The target is a GIY-YIG nuclease family protein from the Pseudomonas aeruginosa group.

Target sequence: MNYGFIYCLENRAFPGIYKVGMTERSPSTRCDELSSSTSIPHPFEILFYMEVESARTVEAMAFSLFDAVRVNASREFFKLDPIELYESLKQYAMTDYVSPDFLLMQHRKVDEVSA

Starting minibinder sequence: QPRWVLRTFRLPGKAPVTVPVPEEPDDLQIEYGRQIRQALAAELQKRPFTPEEAFALYLEIMARFEERARRAR

A model of the two together, with the target as the first chain:
């Protein structure tokens, strides 16, 4: 049971595929580490993160809920709808951050449901 | 200038409140981050704040915990 953050990252090199993970440190620092420690042509960007009391437990739940859409053997990448992920986890968040791009996704989703 | 983000606080019995806050460094975030955000949440529970007031209060709370950490060494 570890206080920390759950994050959802996007990368322009991999449209429609999202990195989901946890960190006990700053999500921005973790995102920077991931962007600089690999030979990836584009950096990762944070879509959202959530401050949670039990990050390992929430991460395991997210992985279990979305196991069917994992991208092959790559464990932490998912072909999912980030809004569905966010809605599945937000009840555990004490605080959250959403990027401007994610806010736009949320507004478009609301419009689609209302139409 | 330090980076800042909009963060949503989920307050018991109240609608969520979104305020600007500084993006925090790793070590302070782990040790005092939870306490800093709990202290801010307690103040946000008492009354509405403008974005400017909330940001200033966050920085004040953060400085108090940073000073406390320095003295404890």

None of these binders has been made or tested; all structures and binding outcomes are computed predictions.

Which binds the target more tightly, the T8Y variant or the starting design, our first reference?

Prediction: The reference, by a wide margin. T8, in the binder's first strand, forms a backbone-to-backbone hydrogen bond with target D96. With tyrosine there, no reliable complex emerges. The bulky ring may disturb the strand pairing, although a backbone contact alone does not explain the loss.

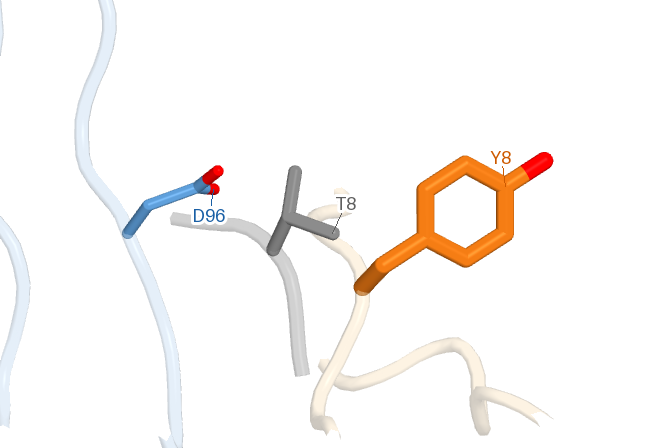
T8Y beside target D96, with the old side chain in gray, the new one in orange and target residues in blue. These views use one predicted model apiece and draw its polar contacts as dashes; the text goes by what most predictions agree on, which may be fewer bonds.

Could R10M boost the binder's affinity for the target?

Prediction: No, it likely reduces binding. Binder R10, also in the first strand, hydrogen-bonds to target Y86, rests against A93, pairs backbones with M94 and forms a salt bridge with D96. The variant cannot be placed with confidence, plausibly because methionine lacks arginine's charge and side-chain hydrogen-bond donors.

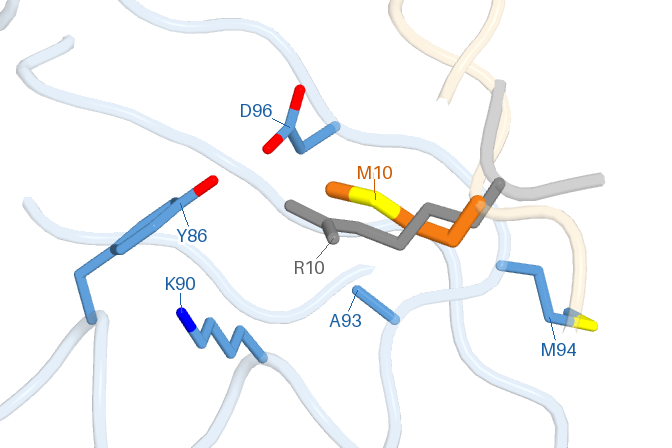
R10M among target Y86, K90, A93, M94 and D96.

What does I30V do to the binder's affinity?

Prediction: Raises it greatly. In the binder's first helix, I30 lies against target R25, whereas V30 meets target F5 and S26. Binder E24 gains a backbone hydrogen bond to target S26, binder R10 settles against target K90 despite their like charges, and binder R37 stops packing against target E51. The smaller branched side chain may let the helix seat better. This design becomes the reference.

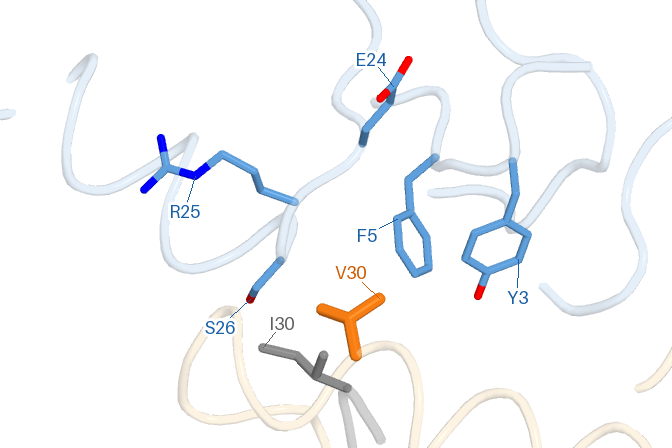
I30V near target F5, R25 and S26, with the old binder overlaid on the new pose.

Would the R68E variant bind less well than the reference?

Prediction: No, about as well. Position 68 is in the binder's second helix, and neither residue makes lasting contact with the target, which probably explains why reversing the charge matters little. R68 stays.

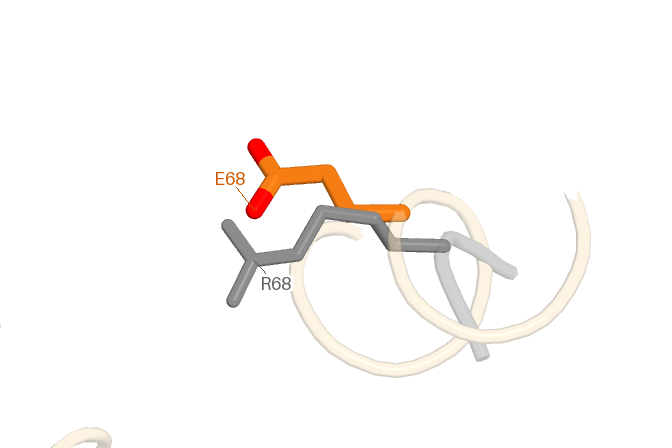
R68E, with no target residue close enough to show.

Does L6F with R37P make a stronger binder, a weaker one, or no change?

Prediction: A much weaker binder. Binder L6, in the first strand, only grazes target D96, Y97 and V98, while binder R37, in the first helix, forms a salt bridge with target E51. The variant has no dependable bound arrangement. Proline removes the charge and could distort the helix, but L6F may share the blame.

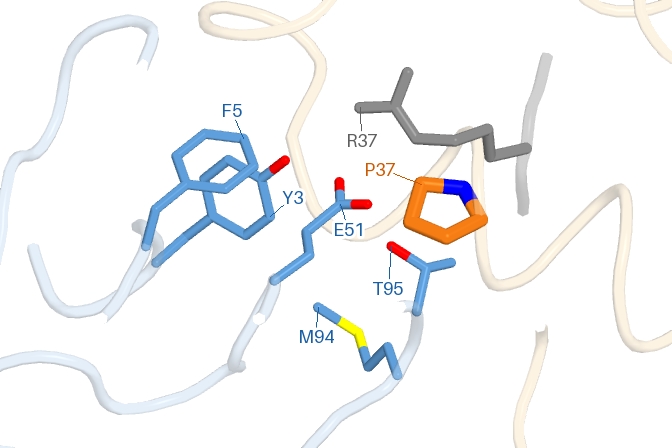
R37P near target Y3, F5, E51, M94 and T95.

Is V5I likely to improve, impair or maintain binding?

Prediction: Likely improves it. Both side chains sit against target Y97 from the binder's first strand, and isoleucine's extra carbon may cover the aromatic ring more fully. Binder R7 loses its packing against target Y49, but the design still comes out ahead, and V5I is carried forward.

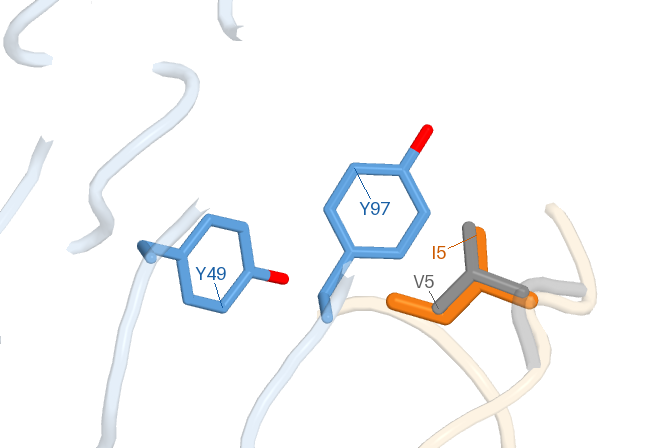
V5I beside target Y49 and Y97.

Which binds more tightly, the reference or a variant carrying R7N and Q38W?

Prediction: The reference, by far. Binder R7 hydrogen-bonds to target Y49 and leans on T95; N7 instead bonds to the backbone of target D96. In the binder's first helix, W38 keeps glutamine's contact with target M94, adds one with Y3 and hydrogen-bonds to E51. These additions do not rescue the design, and the cost of each substitution cannot be separated.

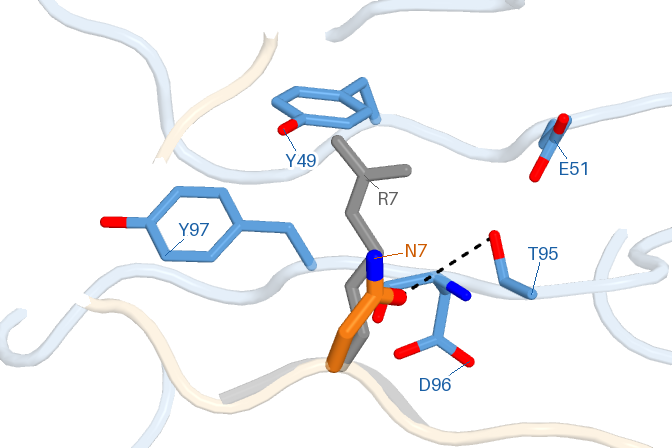
R7N among target Y49, E51, T95, D96 and Y97.

Could E23R together with D27T strengthen binding?

Prediction: No, it likely reduces binding sharply. Binder loop residue E23 hydrogen-bonds to target S28, while R23 only brushes S28 and Y97. Binder D27, in the first helix, forms a salt bridge with target R25, contacts T29 and bonds to the S26 backbone; threonine retains only packing against R25. Either loss could matter, and renewed packing of binder R37 against target E51 does not compensate.

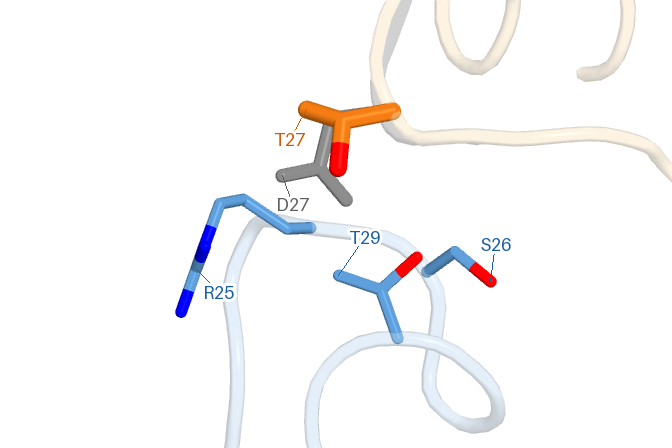
D27T beside target R25, S26 and T29.

What does R7Q do to affinity?

Prediction: Lowers it. Binder Q7 still rests on target T95 but lacks arginine's hydrogen bond to Y49. Binder R37 again gains packing against target E51, to no net benefit. Arginine's reach or charge therefore seems useful at position 7.

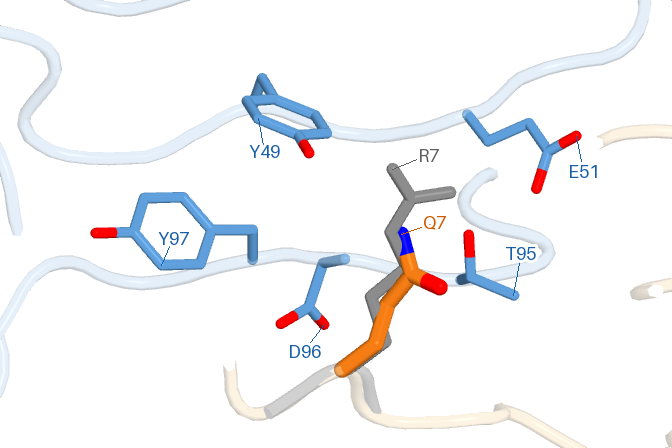
R7Q among target Y49, E51, T95, D96 and Y97.

Would a design with I5V and E23P bind less well than the reference?

Prediction: Yes, far less well. In the reference, binder I5 contacts target Y97 and binder E23 bonds to target S28; the variant yields no trustworthy complex. I5V undoes an earlier gain, and proline may add to the damage by removing the carboxylate and constraining the loop.

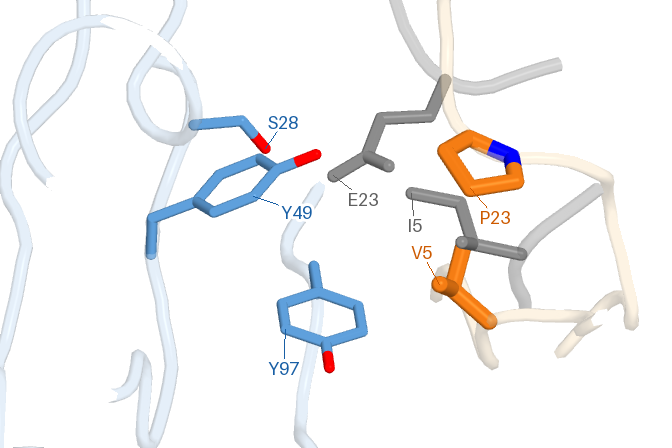
I5V and E23P with target S28, Y49 and Y97.

Where does V30R belong: stronger binder, weaker binder or no change?

Prediction: A much weaker binder. Binder V30 nestles against target F5, R25 and S26 in the reference, but R30 hardly reaches target E24 and R25. Binder D27 loses its packing and salt bridge with target R25, while binder D26 takes up contacts with target R25, S26 and T29. A long, positive side chain probably fits poorly beside the target's arginine and shifts the helix.

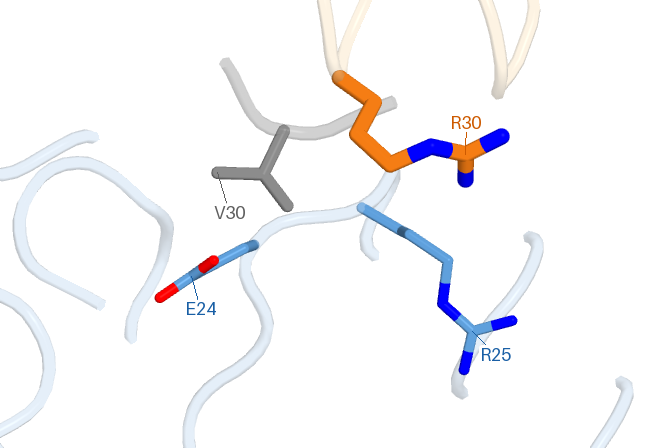
V30R near target E24 and R25, with the old binder overlaid on the new pose.

Should we expect E52A to improve, impair or maintain binding?

Prediction: Likely maintains it. Neither glutamate nor alanine at this position in the binder's second helix engages the target consistently, so there appears to be little to gain or lose. The reference keeps E52.

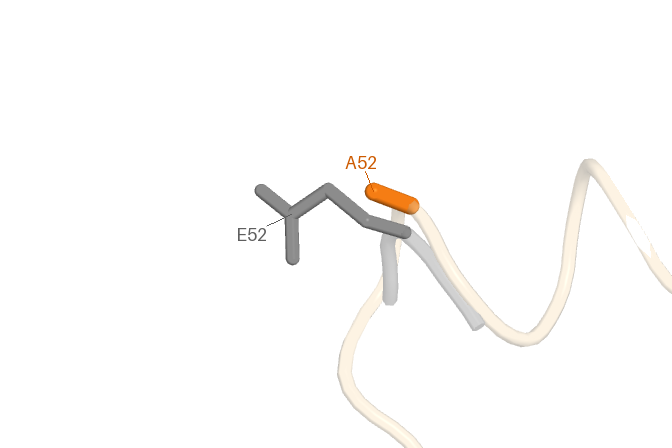
E52A, with no target residue near enough to draw.

Which holds the target more tightly, the L59K variant or the reference?

Prediction: The reference does. Position 59, in the binder's second helix, has no stable target contact before or after. Binder E23 loses its hydrogen bond to target S28, suggesting an indirect effect, but the contacts do not show how it arises.

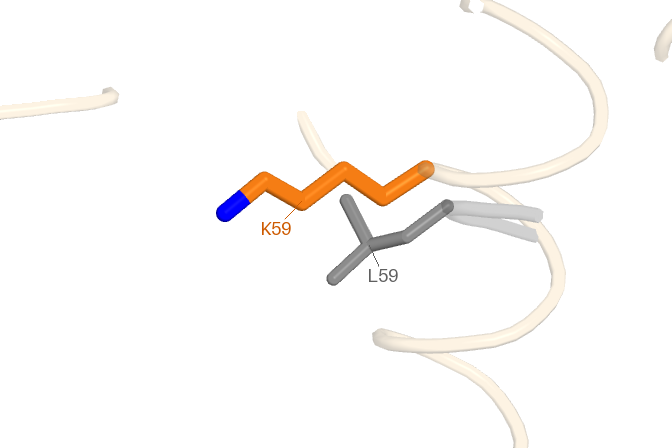
L59K, with the old binder overlaid on the new pose and no target residue nearby.

Could E24D combined with L59K boost affinity?

Prediction: Yes, it likely boosts binding. Binder loop residue E24 only skims target S26 in the reference, whereas D24 makes a backbone hydrogen bond to it; binder K59 remains off the interface. Binder R7 gains a salt bridge with target E51 and a hydrogen bond to T95, and binder R37 packs against target E51. Since L59K alone is unfavorable, E24D probably drives the gain, perhaps by adjusting the loop. Both substitutions enter the reference.

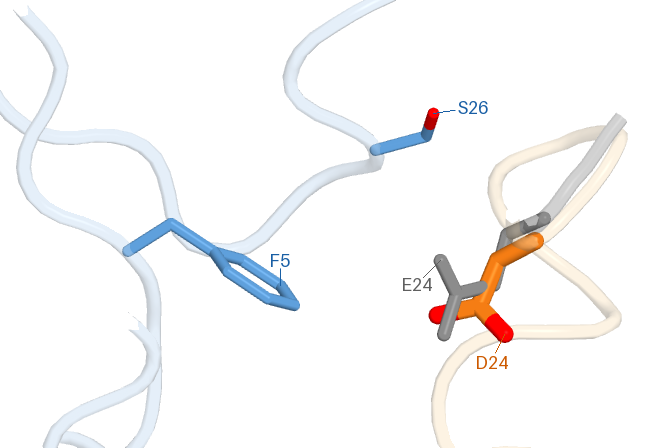
E24D beside target F5 and S26.

What does E52A do to affinity in this new background?

Prediction: Nothing meaningful; affinity holds steady. Binder position 52 still has no persistent partner on the target with either side chain, and the substitution is again left out.

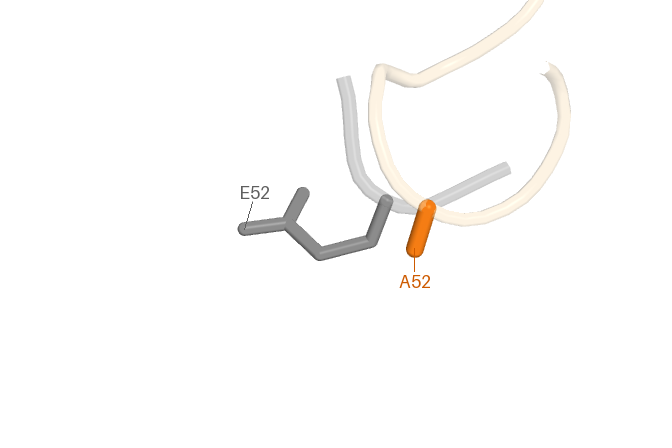
E52A, with no target residue within drawing range.

Would the A41L variant bind less well than the reference?

Prediction: No, about as well. A41, in the binder's first helix, has no regular target contact, and leucine just reaches target M94 and T95. Binder R37 meanwhile loses its hydrogen bond to target Y3, so small effects may cancel. The reference is unchanged.

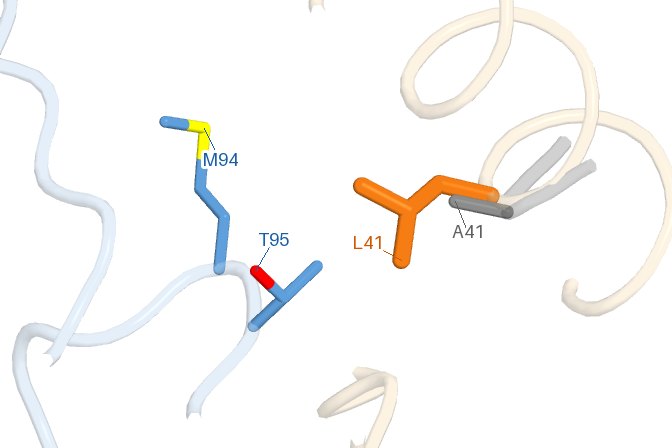
A41L beside target M94 and T95.

Do L6V, R34Y and R37G together give a stronger binder, a weaker one, or no change?

Prediction: A far weaker binder. Binder L6 is marginal to the interface, but in the first helix R34 lies against target Y3, and R37 hydrogen-bonds to Y3 and forms a salt bridge with target E51. No convincing complex is found for the variant. Glycine removes the R37 side chain and may loosen the helix, though no single substitution can be blamed.

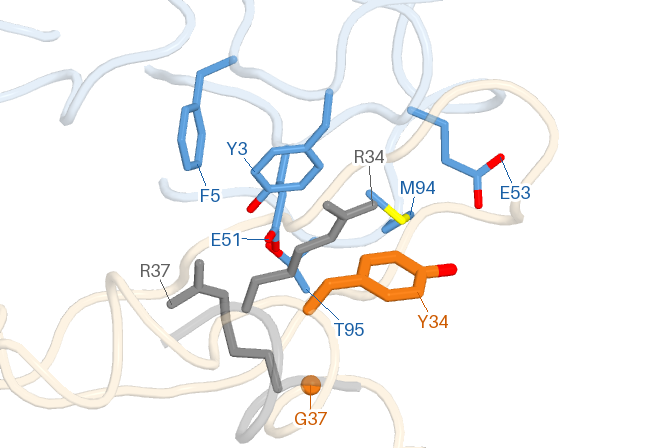
R34Y and R37G near target Y3, E51 and E53, with the variant overlaid on the earlier design's pose.

Are P22V, A41L and L57A together likely to improve, impair or maintain binding?

Prediction: They likely improve it. Binder positions 22, in the second strand, and 57, in the second helix, have no sustained target contact before or after. Binder L41 lightly touches target M94 and T95, and binder D24 loses its backbone bond to target S26. These contacts do not explain the gain. A41L alone is neutral, so the other substitutions or the combination may act through the binder's fold. All three are kept.

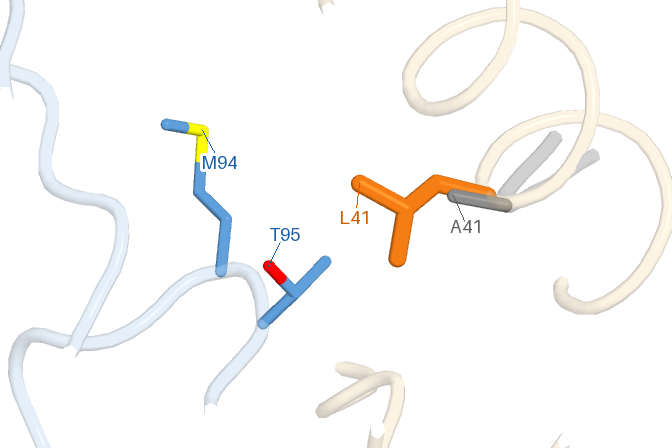
A41L next to target M94 and T95.

This last design is the best overall and is predicted to bind far better than the start, with a confidently modelled interface. It carries V5I, P22V, E24D, I30V, A41L, L57A and L59K.

Final sequence: QPRWILRTFRLPGKAPVTVPVVEDPDDLQVEYGRQIRQALLAELQKRPFTPEEAFAAYKEIMARFEERARRAR

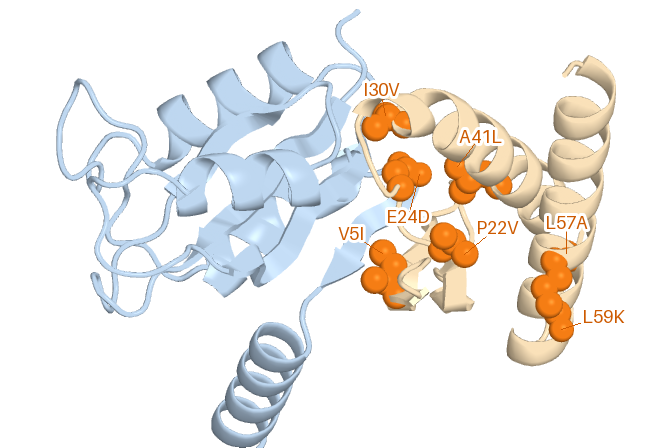
The final complex, with the target pale blue, the binder pale orange and side chains that differ from the start as orange spheres.

The predictions favor a binder whose first strand pairs with the target backbone, T8 with target D96 and R10 with target M94. Along that strand they prefer isoleucine at 5 against target Y97, arginine at 7 for target Y49, E51 and T95, and arginine at 10 for target Y86 and D96.

In the binder's first helix, they favor a compact hydrophobic valine at 30, against target F5, R25 and S26, and in the preceding loop an aspartate at 24. They also support keeping acidic E23 and D27 facing target S28 and R25, and arginines at 34 and 37 facing target Y3 and E51, although these four positions change only in combined substitutions.

The changes to avoid, on these predictions, are a bulky ring at binder position 8, shorter neutral side chains at 7 or 10, a long positive one at 30, and probably proline at 23 and proline or glycine at 37. The binder's second helix tolerates the substitutions tried at 52 and 68, but lysine at 59 on its own is predicted to weaken binding even from outside the interface.